Side-chain substitutions in a minibinder against a Nitrososphaeria RNase H domain protein

A surface that mixes hydrophobic side chains with lysines and arginines poses a double problem: a binder must cover the nonpolar groups while leaving nearby charges solvated or paired. The target here, an RNase H type-1 domain-containing protein from Nitrososphaeria, presented such a site. All structures and binding effects described below were predicted by computation, and none was measured.

Target sequence: MRKIHIAIDVDGSPSGYISWHNHFQNKSKIRTLKPYKKNERYGVQRMEMLAIYFAISDNLKIFKTKLKKRGKRKIIVIRSDSKSTIEQLNKRSKVKDEIIKRVYNSIIRIIEKISCTLVFDYLRRTNNRAGKILEIIRKENRYGYHFPHVKNTTD

Starting 64-residue binder: MSELIKILLDNGEMVEFLYDAARGDKEEFKEYIKKVLEIYDVDVGKISEEDLEKIVDEVKKRIQ

Structure prediction before any mutation:
């Protein structure tokens, strides 16, 4: 029976934030990237694919570390709530946007050079840990403050 | 040196994205460059800071 060793959730925002959450290490990261213009046709999809690229590149040591048992490959699943991105990476949909295609090709080149088996799965938004991290940041930016002070509520 | 620059230029489209993603932060761009090189099994720990600066400067010139 094949066992998934590591699961990583990803999310991307047209406002320029991308995130990943590594469930194996219980670690997360947020990167602030240059945003695409408002209403840019493929802005969301570009950020979703970039989130996957950074999930791999930021965890590269894990992707390159081999299992000690010969002939066995580490199985890593990357999960996204972008169905189109997942379908493209699983070669069930064509990449139309030239910018997405460049990132897609970079991911494919990485897959060819790593020693793990990489799986791409759809994850509903309600279950996406990386998406919840970005929702917190969106609320903080919209209201202009970080995490409320609990102590003041007991006065 | 020329081999490292060749790797980065062979990945020029992604390097250009990473340059834009760094938003003018030179230290962040250097980290992105090192990550690209690591994908190609380059031991980035053996690259001197001086050589890394030269690589970054040359790549920046060639992408714009």
């Amino acid at each position: 029976m094949r066992k998934i060793h590591i699961a990583i959730d990803v999310d991307g925002s047209p406002s320029g934030y991308i995130s990943w959450h590594n469930h194996f290490q219980n670690k997360s990261k947020i990167r602030t990237l240059k945003p695409y213009k408002k209403n840019e046709r493929y802005g969301v999809q570009r950020m979703e694919m970039l989130a996957i690229y950074f999930a791999i590149s930021d965890n590269l040591k894990i992707f390159k570390t081999k299992l000690k048992k010969r002939g066995k490959r580490k199985i890593i699943v990357i999960r996204s709530d972008s169905k189109s991105t997942i379908e493209q990476l699983n070669k069930r949909s064509k990449v139309k946007d030239e910018i997405i295609k460049r990132v897609y090709n970079s991911i494919i080149r990485i897959i060819e050079k790593i020693s793990c088996t990489l799986v791409f799965d759809y994850l509903r938004r309600t279950n996406n840990r990386a998406g919840k991290i970005l929702e917190i940041i969106r609320k903080e930016n919209r209201y202009g403050y970080h995490f409320p002070h609990v102590k003041n509520t007991t006065d | 040196m020329s081999e490292l620059i060749k790797i980065l230029l062979d990945n020029g489209e992604m390097v250009e994205f990473l340059y834009d993603a760094a938003r003018g932060d030179k230290e962040e761009f250097k980290e992105y460059i090192k990550k690209v090189l690591e994908i190609y099994d380059v031991d980035v720990g053996k690259i001197s800071e001086e050589d890394l600066e030269k690589i970054v400067d040359e790549v920046k010139k060639r992408i714009q």

In the starting model, Met14, Phe17 and Leu18 of the binder's first helix lay against target Tyr53, Phe54, Ile99 and Val103, while its second helix reached from target Arg31 to Lys113. Each design was made from, and compared with, the best binder so far, called the incumbent. Substitutions always refer to the binder.

The binder bearing Y40E was predicted to outperform the starting design. In the second helix, Tyr40 had rested against target Lys113, whereas glutamate formed salt bridges with both Lys113 and Arg109, suggesting that this basic patch preferred a counter-charge to a ring. Elsewhere, binder Phe17 reached target Tyr36, and binder Ala21 gained a main-chain hydrogen bond with target Lys34. The substitution was kept.

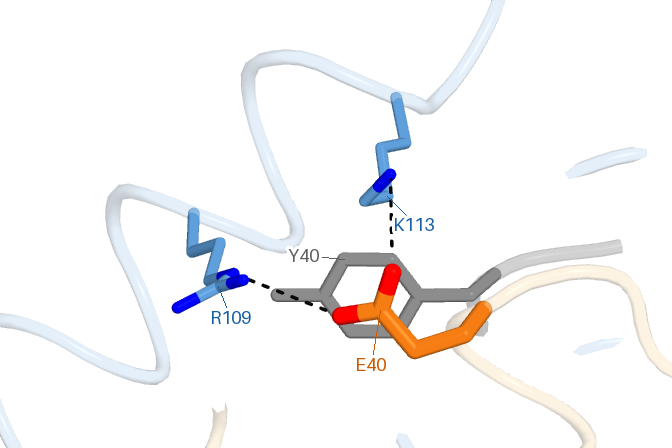
Y40E beside target Arg109 and Lys113, with the old side chain gray, the new one orange and target residues blue. In every panel, a dashed line is a polar contact in that particular model; the text goes by what most predictions agree on, which may be fewer bonds.

K35S, compared with the incumbent, was predicted to reduce affinity. Lys35, in the binder's second helix, had paired with target Asp58 despite lying near the like charge of target Arg31. The serine variant could not be placed reliably, so the loss of that salt bridge was only a plausible cause.

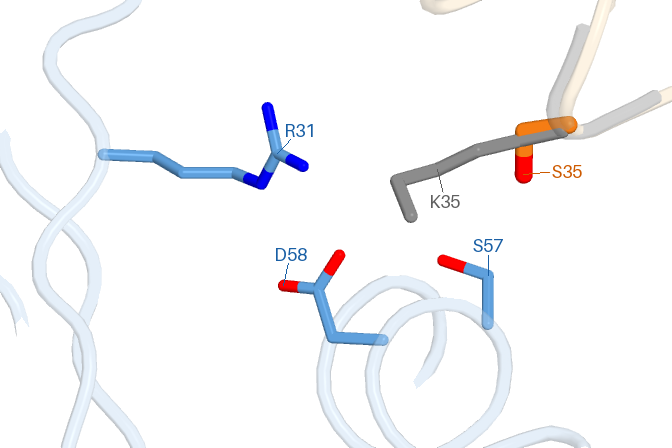
K35S with target Arg31, Ser57 and Asp58.

Bearing the E28K substitution, the binder was modelled to bind more strongly, and it became the incumbent. Glu28 of the second helix had only grazed target Thr32 and Leu33, whereas lysine donated a hydrogen bond to the Thr32 backbone. Binder Asp20, Arg23 and Tyr32 also gained contacts with target Lys34, Pro35 and Leu33, respectively, although binder Phe17 left target Tyr36.

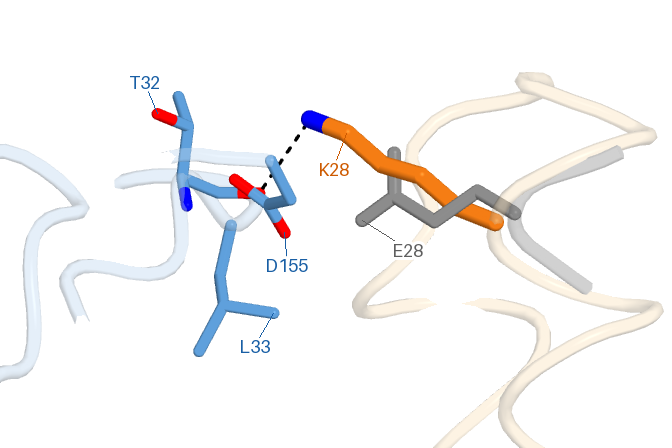
E28K with target Thr32, Leu33 and Asp155.

The computed verdict on K35L was detrimental. Leucine lay against target Phe54 and Ser57 but gave up the salt bridge to Asp58. Taken with the serine result, this suggested that the ion pair was worth more than added nonpolar contact or relief from target Arg31.

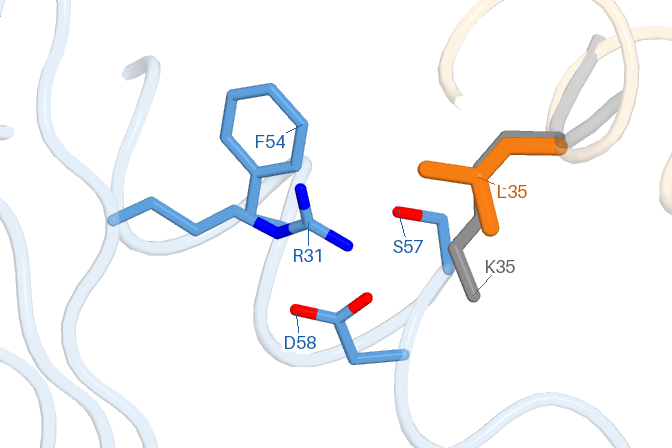
K35L with target Arg31, Phe54, Ser57 and Asp58.

Carrying D41E, the binder formed a predicted interaction weaker than the incumbent's. Asp41, in the loop after the second helix, had made a salt bridge with target Lys64, which glutamate scarcely contacted. Because the charge was unchanged, the extra methylene probably misplaced the carboxylate.

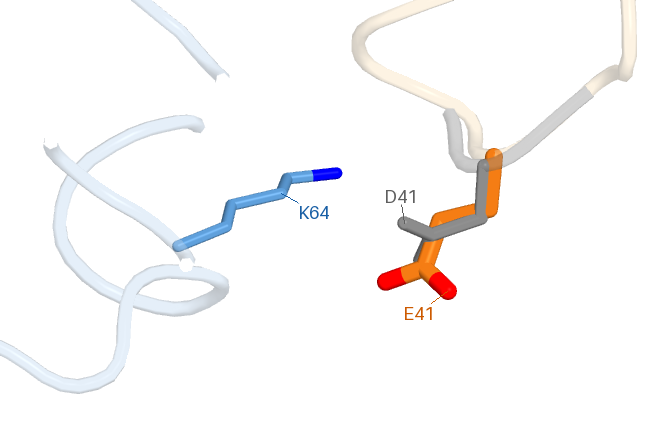
D41E with target Lys64.

The design carrying D20G fell far short of the incumbent in modelled binding. Glycine removed the salt bridge from the first helix to target Lys34, and binder Tyr32 lost touch with target Leu33. The flexibility of glycine may also have loosened the helix.

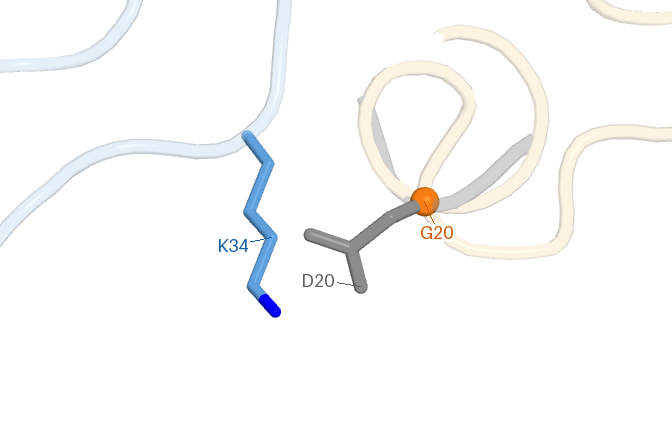
D20G with target Lys34.

The binder bearing E13Q was predicted to underperform the incumbent. Both glutamate and glutamine at this first-helix position leaned on target Arg102, so the contacts did not explain the difference.

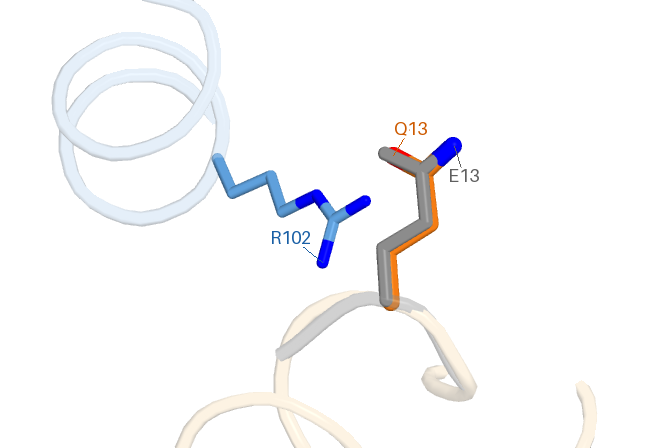
E13Q with target Arg102.

E13P was predicted to enhance affinity greatly over the incumbent and was carried forward. Proline maintained the packing against target Arg102 and added a hydrogen bond to it through the binder's main chain. Its ring restricts backbone rotation and may have held the carbonyl in a suitable orientation.

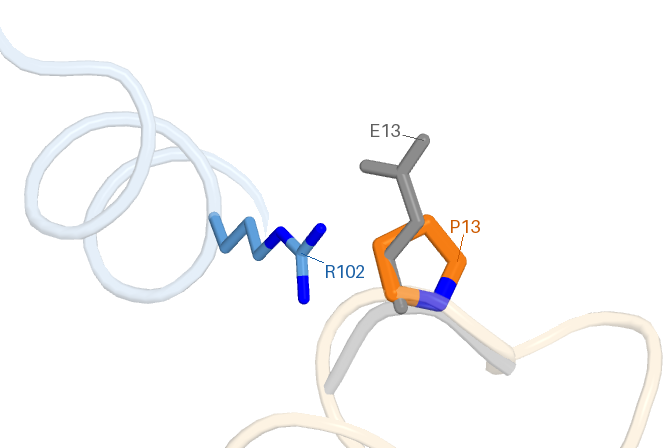
E13P with target Arg102.

Bearing K28Q, the binder was expected to bind far less strongly. Glutamine still hydrogen-bonded to the backbone of target Thr32, but the bond between binder Pro13 and target Arg102 disappeared. The Thr32 bond alone therefore seemed insufficient to account for the value of lysine, whose charge may have mattered.

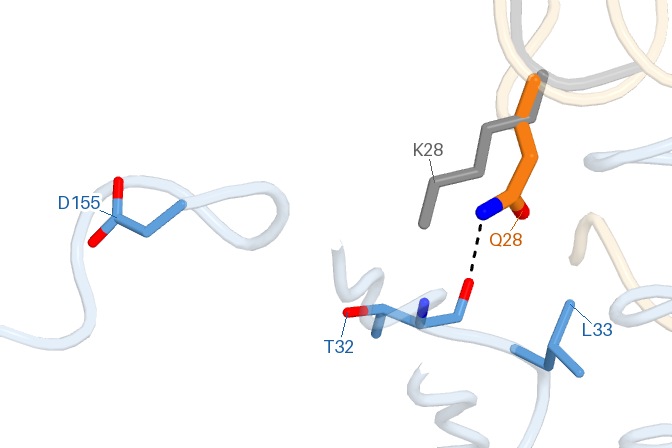
K28Q with target Thr32, Leu33 and Asp155.

The I39K variant was computed to be strongly detrimental. Ile39 of the second helix had nestled among target Tyr53, Leu60 and Ile110, with its backbone bonded to target Lys64. No dependable binding geometry emerged for the variant, consistent with the cost of putting a charge into a hydrophobic patch.

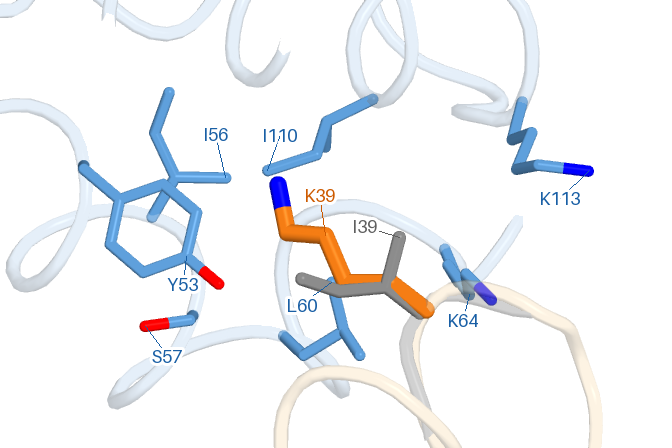
I39K overlaid on the incumbent's pose, near target Tyr53, Leu60, Lys64 and Ile110.

Carrying the reversion K28E, the binder formed a much weaker predicted interaction than the incumbent. Glutamate again merely brushed target Thr32 and Leu33, and the links from binder Pro13 to target Arg102 and from binder Asp20 to target Lys34 were lost. Binder Glu31 no longer sat close to the like-charged target Asp58, but this apparently did not compensate.

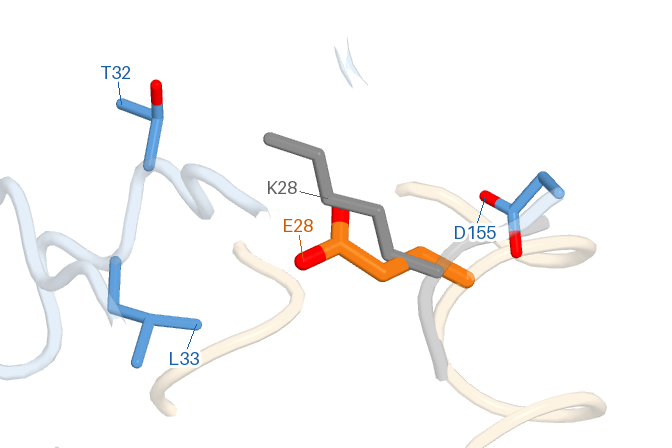
K28E with target Thr32, Leu33 and Asp155.

The design carrying D20K/K28I/Y32I trailed the incumbent by a wide margin in predicted binding. The replaced residues had supplied the salt bridge to target Lys34, the hydrogen bond to Thr32 and aromatic packing against Leu33 and Phe54. The variant's placement was uncertain, and no single substitution could be blamed.

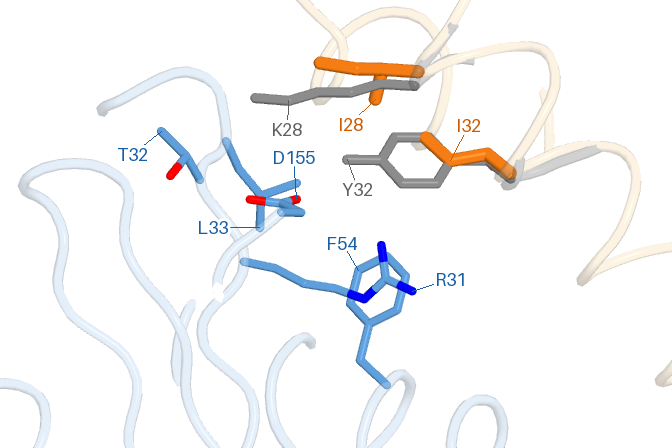
Y32I and K28I overlaid on the incumbent's pose, near target Thr32, Leu33 and Phe54.

The binder bearing K28R underperformed the incumbent in the predictions. Arginine formed a salt bridge with target Asp155 in place of the hydrogen bond to the Thr32 backbone. The penalty was smaller than for glutamine or glutamate, suggesting that this position was best served by positive charge and the backbone bond together.

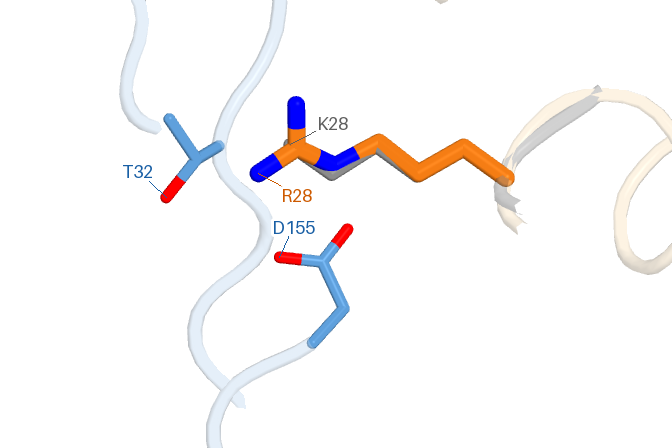
K28R with target Thr32 and Asp155.

F17Y/K28F/E40L was predicted to reduce affinity sharply relative to the incumbent. It added a hydroxyl to a first-helix ring that had contacted target Leu50, Ile99 and Val103, and removed the side chains that bonded to target Thr32, Arg109 and Lys113. The complex could not be modelled with confidence, and the individual effects remained unresolved.

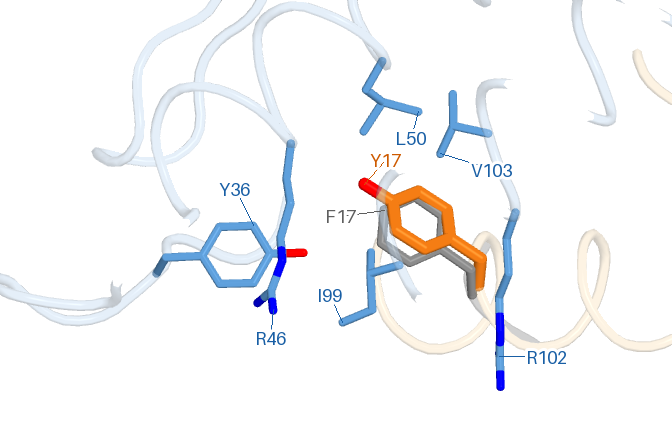
F17Y overlaid on the incumbent's pose, near target Leu50, Ile99 and Val103.

Bearing E38W, the binder was computed to bind much less strongly. Glu38 of the second helix had engaged target Lys64 through its backbone, which tryptophan could in principle also do. The old contact thus offered no clear explanation, and the variant yielded no trustworthy pose to inspect.

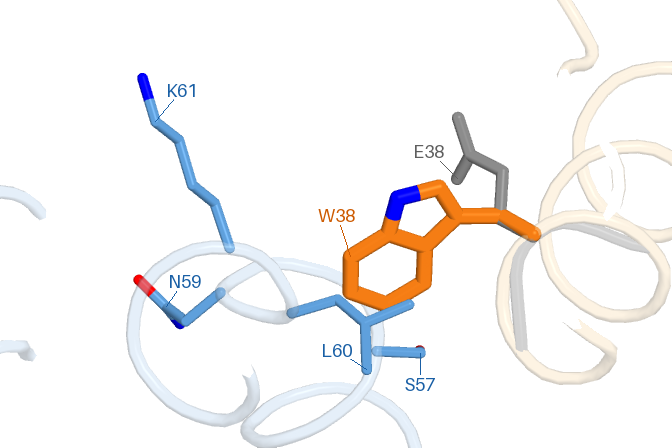
E38W overlaid on the incumbent's pose, near target Ser57, Asn59, Leu60 and Lys61.

The predicted verdict on M14F/E31D/Y32A was strongly detrimental. Binder Phe14 kept methionine's contacts with target Tyr53, Val103 and Ser106 and added Arg102. Binder Asp31 preserved a salt bridge to target Arg31, and binder Asn11 gained packing against target Arg109. Alanine at position 32, however, lost hold of target Leu33 and Phe54. That was the most visible loss, although it was not tested alone.

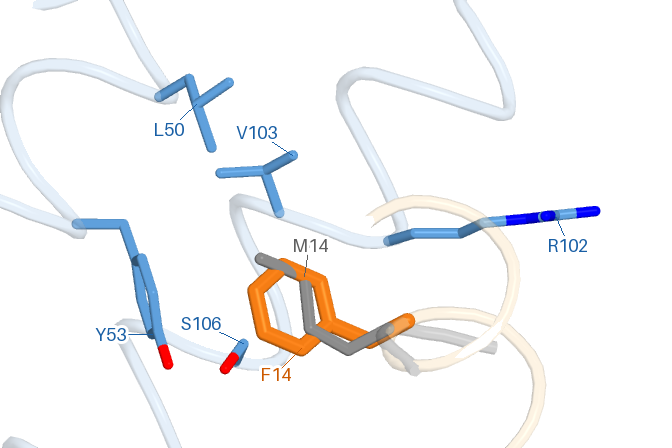
M14F with target Tyr53, Arg102, Val103 and Ser106.

Carrying F17V/R23D/Y32W, the binder formed a stronger predicted interaction than the incumbent and replaced it. Valine retained contact with target Ile99 and exchanged Leu50 and Val103 for Arg102. Aspartate in the binder's loop left target Pro35 but stayed against Lys34, now with a complementary charge, while tryptophan covered target Leu33 and Phe54 as tyrosine had. Binder Leu18 gained packing against target Tyr53 and Phe54, as did binder Ala21 against target Leu33, although binder Pro13 lost its hydrogen bond. The helices may have seated more snugly, but the gain could be credited only to the set.

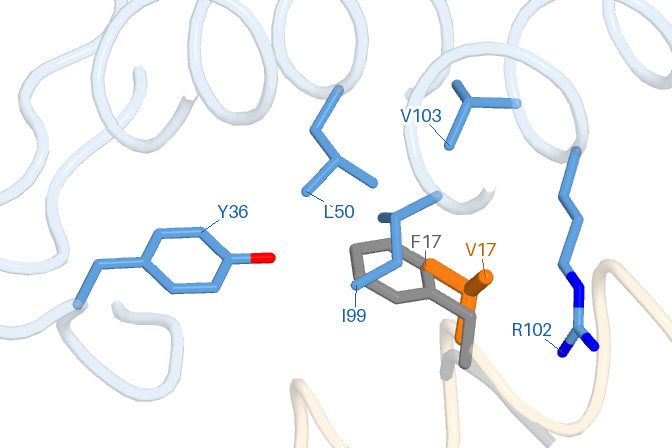
F17V with target Leu50, Ile99, Arg102 and Val103.

The design carrying P13T roughly matched the incumbent in modelled binding, and proline was retained. Threonine lay similarly against target Arg102, while binder Val17 lost contact with target Ile99. In this background, the proline ring appeared dispensable.

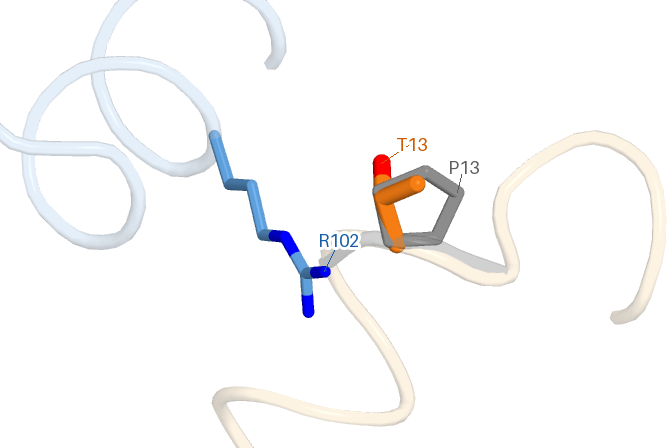
P13T with target Arg102.

The binder bearing E31K/E38A/E40L was predicted to underperform the incumbent severely. The substitutions stripped the second helix of acidic groups, including those paired with target Arg31, Arg109 and Lys113, and no reliable complex was obtained. Lost charge complementarity was a likely cause, though it could not be apportioned among them.

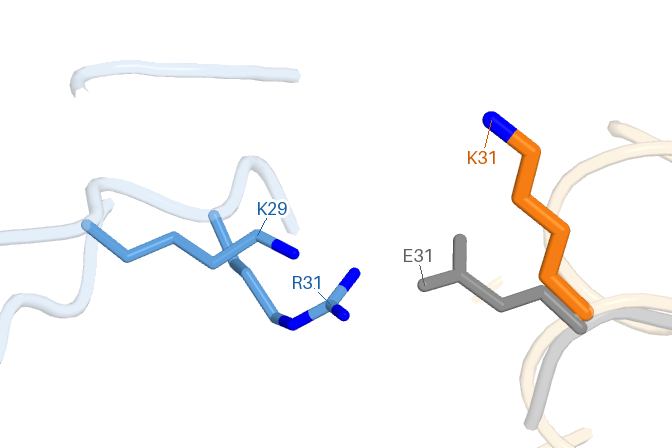
E31K overlaid on the incumbent's pose, near target Lys29 and Arg31.

The best design overall carried E13P/F17V/R23D/E28K/Y32W/Y40E. It had a confidently modelled interface and was predicted to bind far better than the starting binder.

Final sequence: MSELIKILLDNGPMVEVLYDAADGDKEKFKEWIKKVLEIEDVDVGKISEEDLEKIVDEVKKRIQ

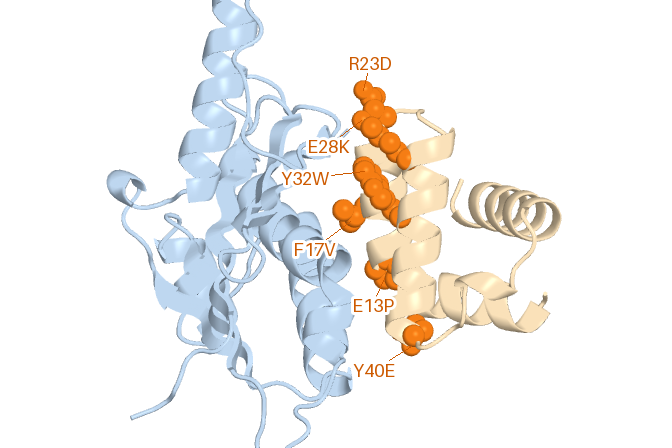
The final complex, with the target pale blue, the binder pale orange and side chains that differ from the start as orange spheres.

Taken together, the predictions favored a hydrophobic center in which binder Met14, Val17, Leu18, Ala21, Trp32 and Ile39 covered target Leu33, Tyr53, Phe54, Leu60, Ile99, Val103 and Ile110. An aromatic residue appeared to suit binder position 32, although it was varied only in combination. At position 13, proline or threonine served against target Arg102.

Around this center, the predictions favored well-placed charges: binder Asp20 for target Lys34, Glu40 for target Arg109 and Lys113, the short Asp41 for target Lys64, and Lys35 for target Asp58. Lysine was the best residue tried at binder position 28, facing the backbone of target Thr32. The models disfavored lysine at binder position 39, tryptophan at 38 and removal of the paired acids. Even the charge-preserving D41E and K28R lowered predicted affinity, suggesting that the reach and shape of a side chain mattered along with its charge.